The target is Ubiquitin-related modifier 1 from Dikarya.

Target sequence: MSGSSIPLLKITVELGGGTELLTANKKLKKHILQVPAEVFPNELSRDSDKAAGISDGSNVVTNGTQSRHPATMSDLIQLVCRDVIVERHGMLVESDGSMKPGILVLINDADWELEGEMEYELQDGDQICLISTLHGG

Starting binder sequence: NLLTAKEIQEFVDKIRLKLKNGEDSEKLLKEAYNYVMNNKASFPSTVRNAALTRYVLVKEEGDDPKEAAEGILDYIDDWRKQQ

Predicted structure:
């Protein structure tokens, strides 16, 4: 318990084009997420509550260590699916975790294609937009 | 110790009534936020995120505290209806 704890990044995620309908409120577009600057693989996934028990079994099998990596857009999308979306997750992500076609992703007003897509390393204060262009919600 | 469904419903009903009666919305927002954050194990991460989001948006973006408080209570209700 030293003073070298992993900082939390404050990320704003804005939903649009009907993606906000996947939330419980269905109206709240802007969401504040706190993301550790470094994370274990899949730490932020929807199954993370079950994953709190995974280290009891899986880490023993994997030579007893896991490495953290800098949190990326991929980790953020997992967290959005865990903490923001409550239904019809397949309208946001594919089964393999990739973004559903027709979702526009902006990182600080730039198309994520310019920033490295799923591999973009999150920065404190990042403003992310997830805007559906395909469904009428 | 986890909150019971009855305890949660009584809290929600109390805060909704106070909001309807025009009591101090900023105070009631803080009450709803603290209720969730002081009892994190009793709420899913989606409700915890909604509480954080609503509180922060009022403080930082000037969102309406009455709508924010109602929003937190709505997230709790929607979660419980899906149980």
């Amino acid at each position: 318990m030293s003073g070298s704890s992993i900082p939390l990044l404050k990320i704003t995620v804005e939903l649009g084009g009907g993606t906000e309908l996947l939330t419980a409120n269905k109206k709240l577009k802007k969401h504040i997420l706190q993301v550790p600057a470094e994370v274990f693989p899949n730490e932020l996934s929807r199954d993370s509550d079950k994953a709190a028990g995974i280290s009891d079994g899986s880490n023993v099998v994997t030579n007893g260590t896991q490495s953290r990596h800098p949190a990326t857009m991929s980790d953020l999308i997992q967290l959005v699916c865990r903490d923001v979306i409550v239904e019809r997750h397949g309208m946001l992500v594919e089964s393999d975790g990739s973004m559903k076609p027709g979702i526009l992703v902006l990182i600080n007003d730039a198309d994520w294609e310019l920033e490295g897509e799923m591999e973009y390393e999150l920065q404190d204060g990042d403003q992310i937009c997830l805007i559906s262009t395909l469904h009428g919600g | 110790n986890l909150l019971t469904a009855k305890e949660i419903q009584e809290f929600v009903d109390k805060i909704r009534l106070k909001l309807k009666n025009g009591e101090d919305s900023e105070k009631l927002l803080k009450e709803a936020y603290n209720y969730v954050m002081n009892n994190k194990a009793s709420f899913p991460s989606t409700v915890r995120n909604a509480a954080l989001t609503r509180y922060v948006l009022v403080k930082e973006e000037g969102d309406d505290p009455k709508e924010a408080a109602e929003g937190i209570l709505d997230y709790i209700d929607d979660w419980r209806k899906q149980q």

Every structure and outcome described here is a computational prediction, not a measurement.

Round 1 makes the change R54K in helix 3 of the binder, and the variant ranks far worse than the starting design, which remains the incumbent. R54 rests against target L28, whereas the lysine variant cannot be placed reliably on the target. Since the charge is preserved, the result suggests that a positive charge alone does not satisfy this position.

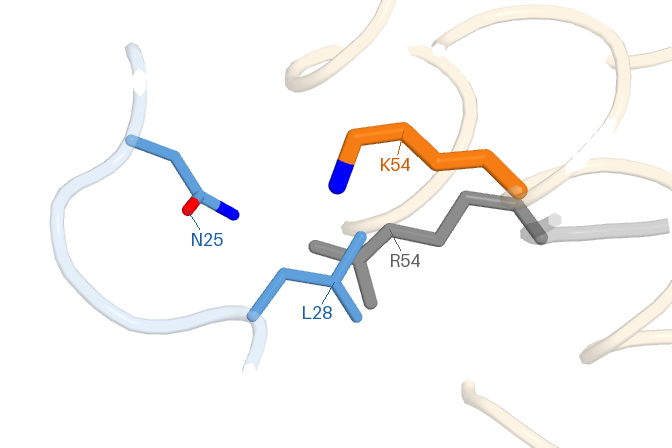
R54K is shown near target N25 and L28, with the old side chain in gray, the new one in orange and target residues in blue. Only one of the repeated predictions is pictured each time, with dashes for its possible hydrogen bonds; a bond that most other predictions lack is treated as absent in the text.

Round 2 tries S45W, also in helix 3, and is predicted to impair binding severely. The small serine hydrogen-bonds to target D83, and with tryptophan no dependable binding mode emerges. A large, rigid ring may be hard to accommodate against this target helix.

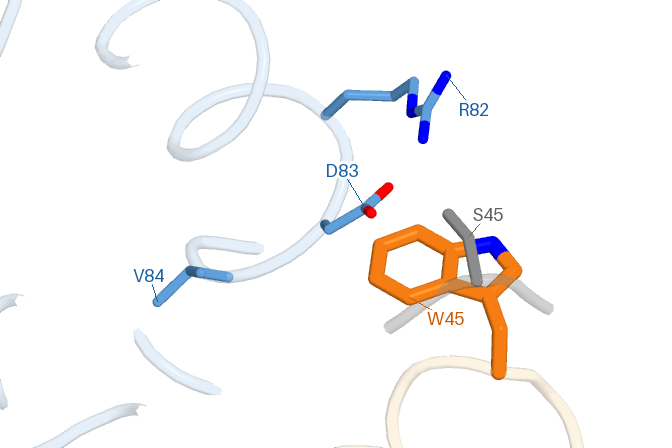
S45W is shown with target R82, D83 and V84.

In round 3, R54E and E60A together are strongly disfavored by the calculation. The first puts an acid where arginine meets the hydrophobic target L28, and the second removes the carboxylate that forms a salt bridge with target K10. Either could be costly, but the modelled complex is too uncertain to say.

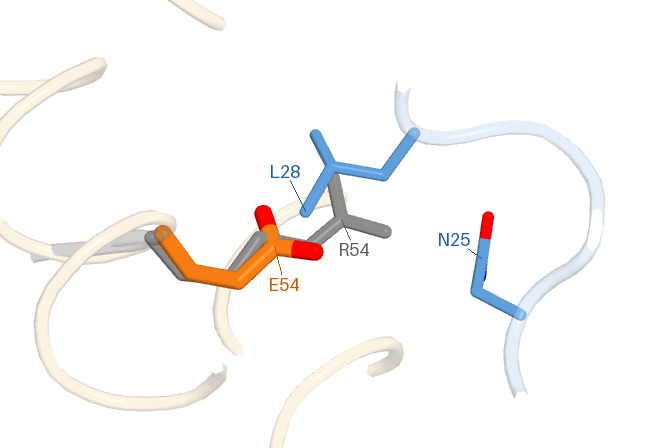
R54E is shown near target N25 and L28, with the variant laid onto the incumbent's pose.

Round 4 pairs E60R with Y75M and ranks far worse. Arginine at binder position 60 would face target K10 with a like charge, while methionine replaces the helix 4 ring that lies against target loop residues A24 and N25. Repulsion is a plausible cause, though the variant has no settled pose in which to check it.

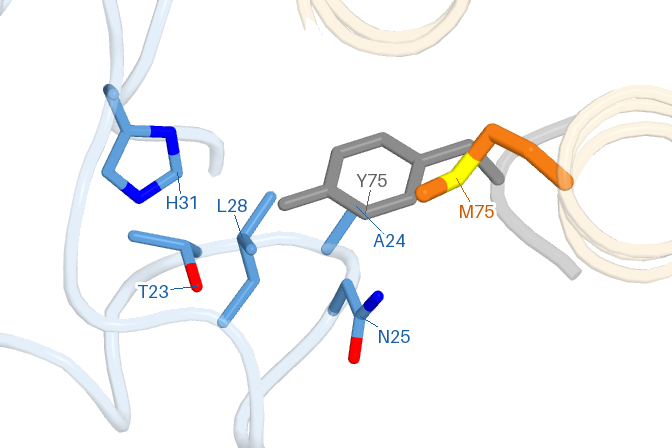
Y75M is shown with target T23, A24, N25, L28 and H31.

Round 5 combines L52I, R54W and Y75T, a set predicted to be deleterious. The original side chains touch target Q34, L28 and the A24–N25 pair, respectively. All are reshaped at once and the new contacts cannot be assigned, so no single change can be blamed.

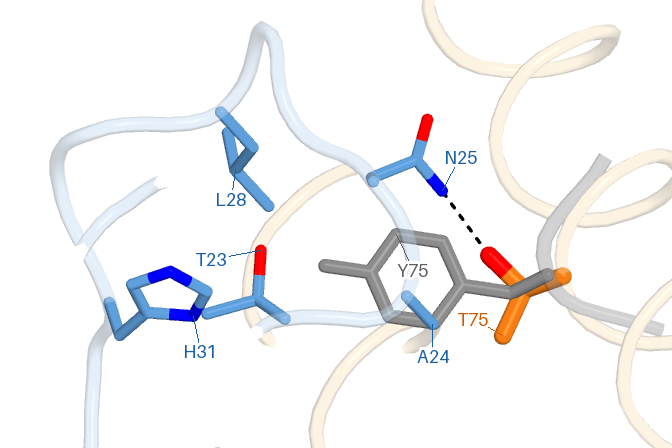
Y75T is shown with target T23, A24, N25, L28 and H31.

Round 6 tests T53Q alone, and the calculation disfavors it heavily. T53, in the middle of helix 3, sits against target H31 and hydrogen-bonds to the backbone of target I32, both in a strand. The variant finds no convincing placement, perhaps because glutamine carries its polar group too far out for such a close approach.

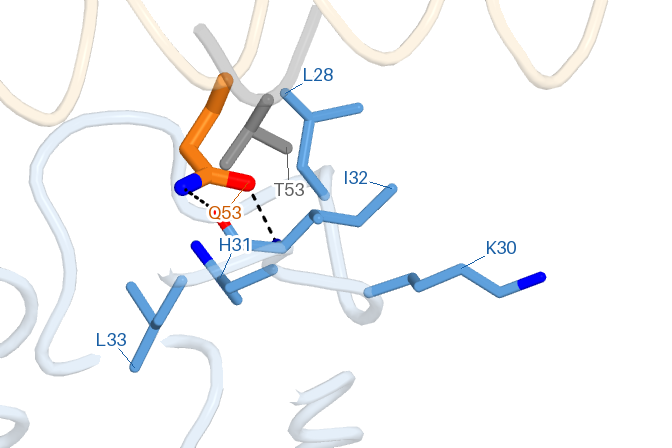
T53Q is shown with target L28, K30, H31, I32 and L33.

Round 7 introduces T53Y, R54I and V56F, which together rank far worse. Aromatic rings replace the threonine bonded to the target strand and the valine touching target I32, while isoleucine replaces the arginine beside target L28. The pose is unreliable, but crowding between helix and strand is a reasonable inference.

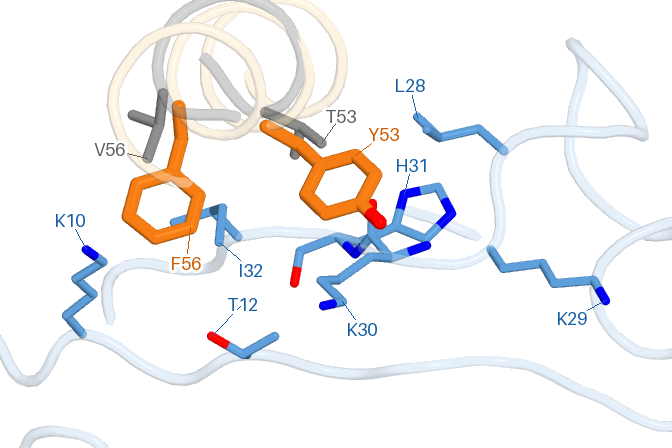
T53Y and V56F are overlaid on the incumbent's pose, with target K10, T12, L28, K29, K30, H31 and I32.

In round 8, N49L, E61K and D74A are predicted to be highly deleterious. Leucine cannot make the side-chain hydrogen bond from binder N49 to the target I32 backbone, and lysine reverses the charge that pairs with target K30. Binder D74, in helix 4, only grazes target N25 and seems the least likely cause, although no clear complex is predicted.

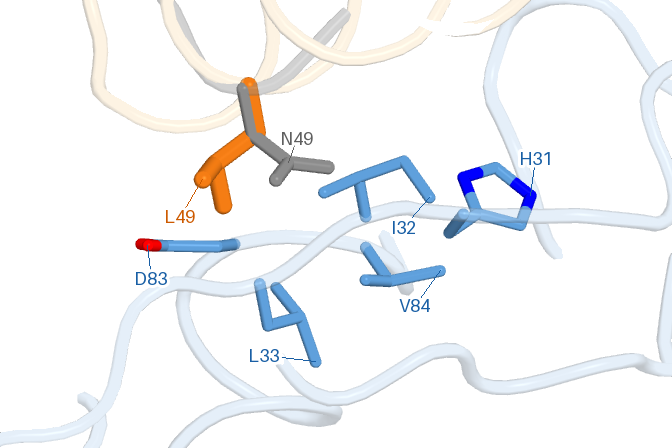
N49L is overlaid on the incumbent's pose, with target H31, I32, L33, D83 and V84.

Round 9 makes S45K and T53S, and the pair ranks worse. In principle lysine could pair with target D83, the hydrogen-bond partner of binder S45, and serine could keep the threonine's bond to the target I32 backbone. The placement is too uncertain to show either, so the contacts leave this result unexplained.

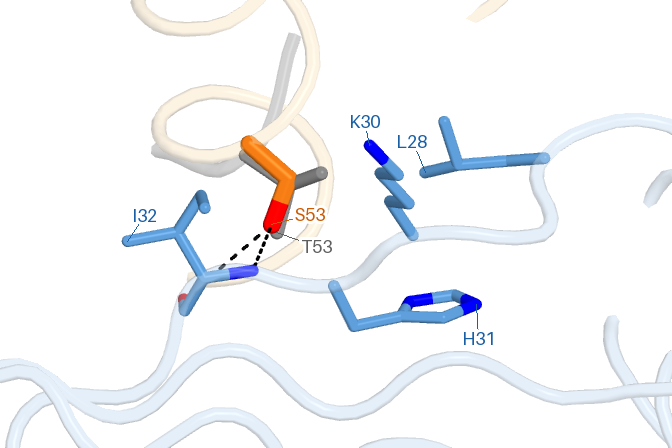
T53S is shown with target L28, K30, H31 and I32.

Round 10 tests N49Q, which is predicted to improve binding greatly and gives a new incumbent. Like asparagine, glutamine hydrogen-bonds to the target I32 backbone and touches target D83, but it also reaches target L33. The extra methylene appears to let the amide keep its partner while filling more of the space between the target's strand and helix.

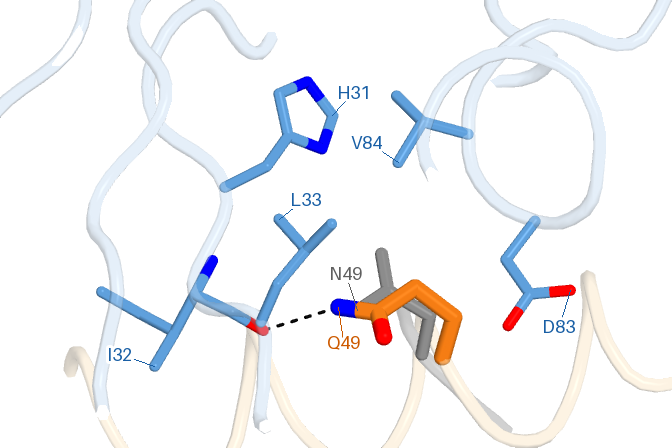
N49Q is shown with target H31, I32, L33, D83 and V84.

Round 11 adds S45R, L52Y and Y75T to the Q49 design; the result ranks better, and all three are carried forward. R45 trades the serine's hydrogen bond to target D83 for packing against target R82 and D83 and a salt bridge to target D49, though it lies near the like charge of R82. Y52 keeps the contact with target Q34 and extends to I32. T75 still touches target A24 and now hydrogen-bonds to N25.

Elsewhere, binder R54 and the backbone of binder G71 gain hydrogen bonds to target N25, and binder T53 meets target L28. Closer engagement of this loop may contribute, but the benefit belongs to the changes as a group.

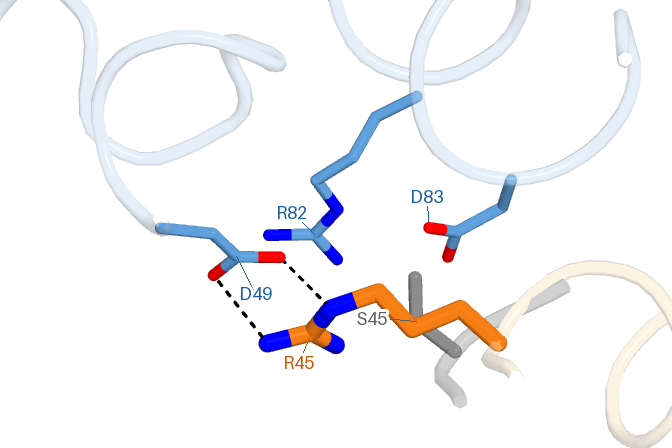
S45R is shown with target D49, R82 and D83.

Round 12 applies E60D, T75I and D78P and is disfavored relative to that incumbent. The shorter D60 keeps the salt bridge with target K10. I75 touches target N25 but loses both the hydrogen bond to it and the contact with target A24, and the bond from binder G71 also disappears. P78 gives up a marginal contact with target A24, and proline may distort helix 4. A looser hold on the target loop is the likeliest reading.

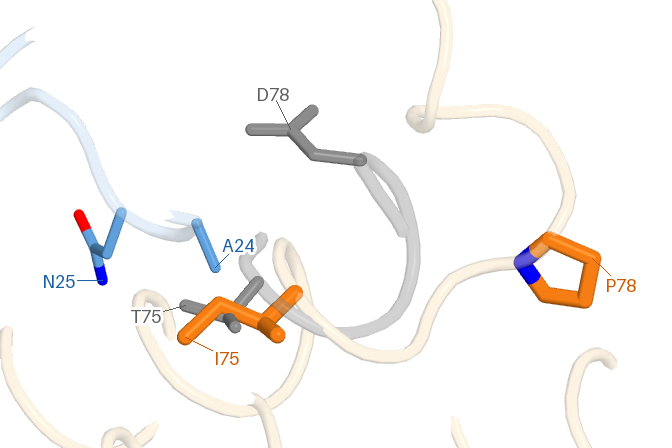
T75I and D78P are shown with target A24 and N25.

In round 13, Q49I, Y52F and R54A are predicted to impair binding sharply. I49 still lies against target L33 and D83 but cannot hydrogen-bond to the I32 backbone, and A54 has no lasting contact with target N25 or L28. F52 preserves the tyrosine's packing. At target D83, binder R45 gains a salt bridge while binder T46 loses contact. The losses at binder positions 49 and 54 probably outweigh the new ion pair.

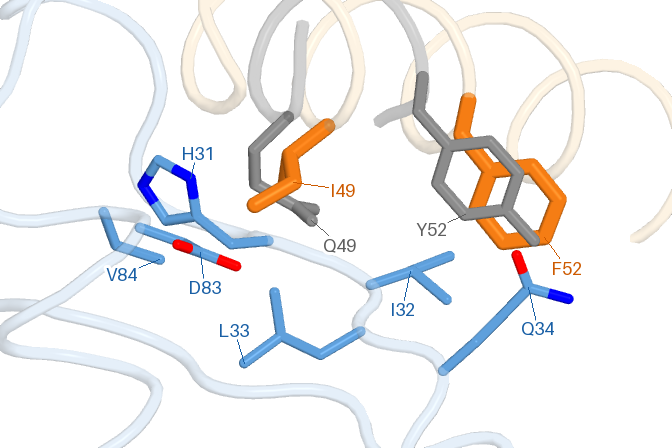
Q49I and Y52F are shown with target H31, I32, L33, Q34, D83 and V84.

Round 14 couples T53W with E61Q and ranks far below the incumbent. Tryptophan puts a bulky ring where a hydroxyl meets the target I32 backbone, and glutamine removes the charge that pairs with target K30. No trustworthy pose results, which fits the idea that binder position 53 has little room without isolating it.

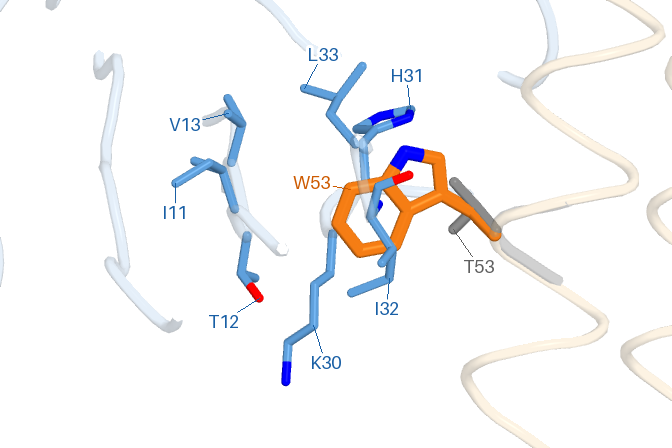
T53W is overlaid on the incumbent's pose, with target I11, T12, V13, K30, H31, I32 and L33.

Round 15 brings in T46I, T53S and L57S, and the calculation strongly disfavors the set. In the incumbent, T46 nestles against target D83 and V86, T53 meets target L28, H31 and I32, and L57 covers target K30 and I32. Serine at 57 would shed hydrophobic packing and isoleucine at 46 might crowd its site, but without a defined complex these remain guesses.

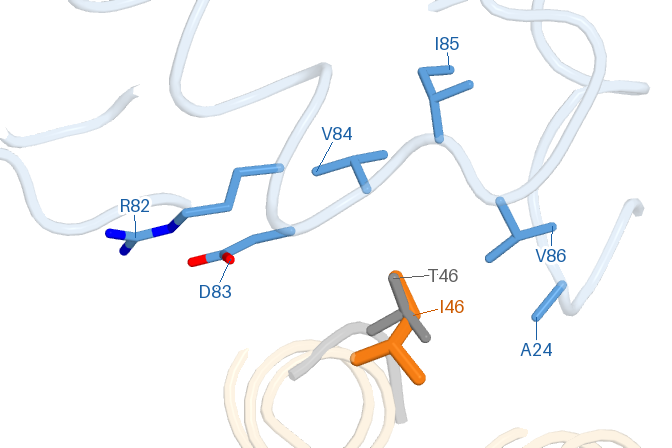
T46I is shown with target A24, R82, D83, V84, I85 and V86.

Round 16, with Q49I, Y52M and L57V, is predicted to be very deleterious. The changes remove the amide bonded to the target I32 backbone, replace the ring over target I32 and Q34, and shorten the side chain on target K30 and I32. The binder no longer docks in a clear way, possibly because all three loosen its grip on the same strand.

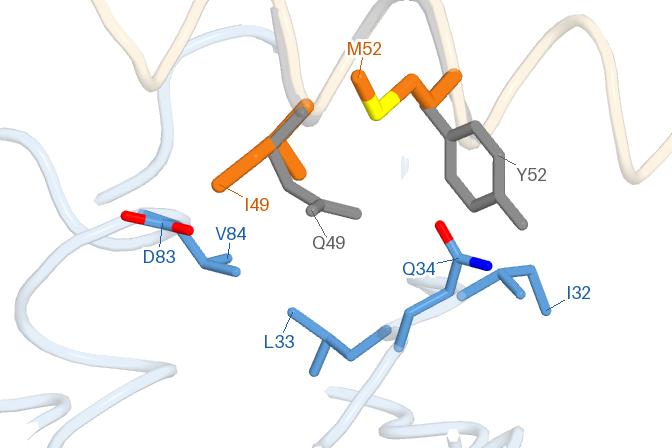
Q49I and Y52M are overlaid on the incumbent's pose, with target I32, L33, Q34, D83 and V84.

Round 17 makes Q49N and R54W and ranks far worse. Binder N49 here touches only target D83, losing L33 and the I32 backbone bond, while W54 stays on target L28 without the hydrogen bond to N25. New packing of binder T46 on target V84 and binder T53 on target I32 does not compensate. Round 10 suggests that the shorter amide accounts for much of the decline, though tryptophan may add to it.

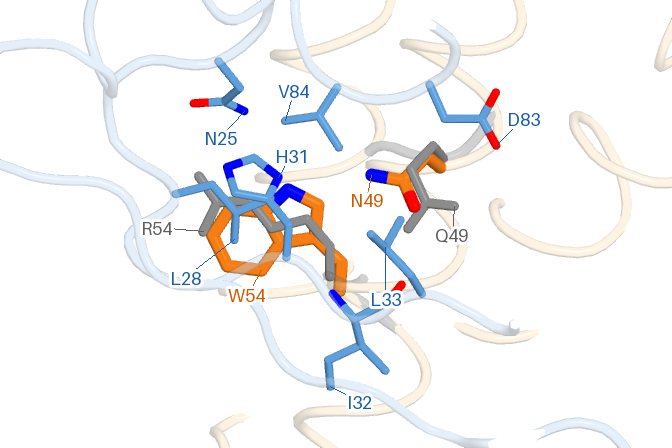
Q49N and R54W are shown with target N25, L28, H31, I32, L33, D83 and V84.

In round 18, T53S and R54L are favored by the calculation, and the variant becomes the incumbent. S53 retains the contact with target H31 and the bond to the I32 backbone but no longer reaches target L28. L54 lies against that leucine and forgoes the arginine's bond to target N25. No contact is gained, so the explanation is tentative: leucine may be a better hydrophobic match for target L28. Since T53S also appears in rounds 9 and 15, the changes that accompany it evidently matter.

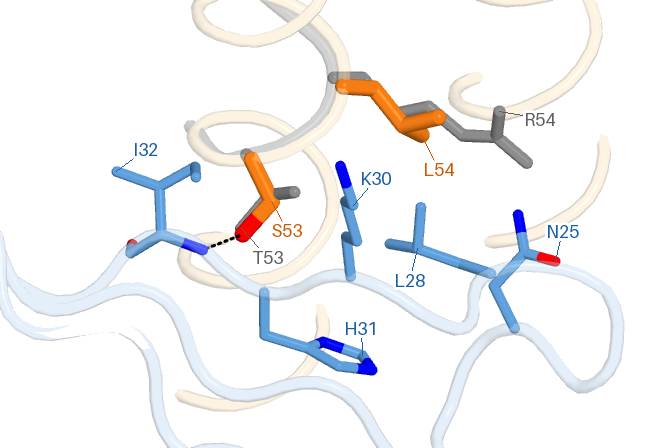
T53S and R54L are shown with target N25, L28, K30, H31 and I32.

Round 19 tests R45V, which is predicted to be roughly neutral, so the incumbent keeps its arginine. In this incumbent R45 touches target R82 and D83 but lacks the earlier salt bridge to target D49. Valine keeps only the D83 contact, and the lost packing may be offset by relief from the like charge of target R82.

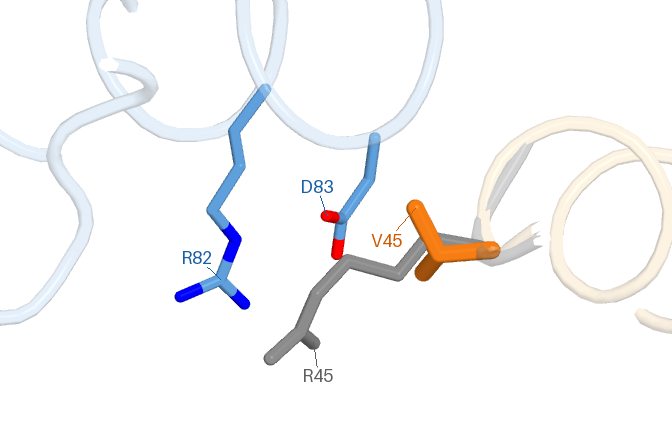
R45V is shown with target R82 and D83.

The best design overall is the round 18 variant, which carries S45R, N49Q, L52Y, T53S, R54L and Y75T. It ranks far better than the start, and its interface is predicted with confidence.

Final binder sequence: NLLTAKEIQEFVDKIRLKLKNGEDSEKLLKEAYNYVMNNKASFPRTVRQAAYSLYVLVKEEGDDPKEAAEGILDTIDDWRKQQ

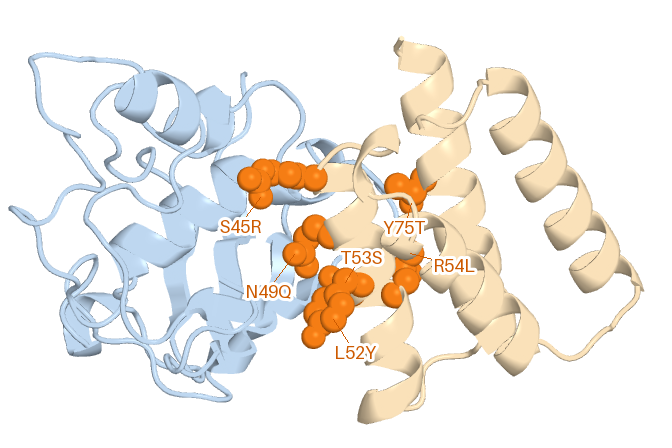
The final complex is shown with the target in pale blue, the binder in pale orange and the side chains that differ from the start as orange spheres.

The predictions favor a binder that lays helix 3 along the target strand from K30 to Q34, with binder positions 49 and 53 hydrogen-bonding to the target I32 backbone. Glutamine at 49 has the clearest support, and 53 is best kept small and hydroxyl-bearing, as serine or threonine. Around them, the favored design places Y52, V56 and L57 against target I32, T46 against target D83 and V86, and L54, in company with S53, against target L28. Binder E60 and E61 pair with target K10 and K30, while T75 and the G71 backbone in helix 4 hydrogen-bond to target N25. Most of these surrounding preferences come from combined changes and are less certain. Binder position 45 accepts arginine or valine about equally.

On the binder, the calculations argue against tryptophan at 45, a shorter or nonpolar side chain at 49, anything long or aromatic at 53, and lysine at 54. With the caution due to grouped changes, they also disfavor trimming L57, removing or reversing the negative charges at 60 and 61, and putting isoleucine at 75 or proline at 78.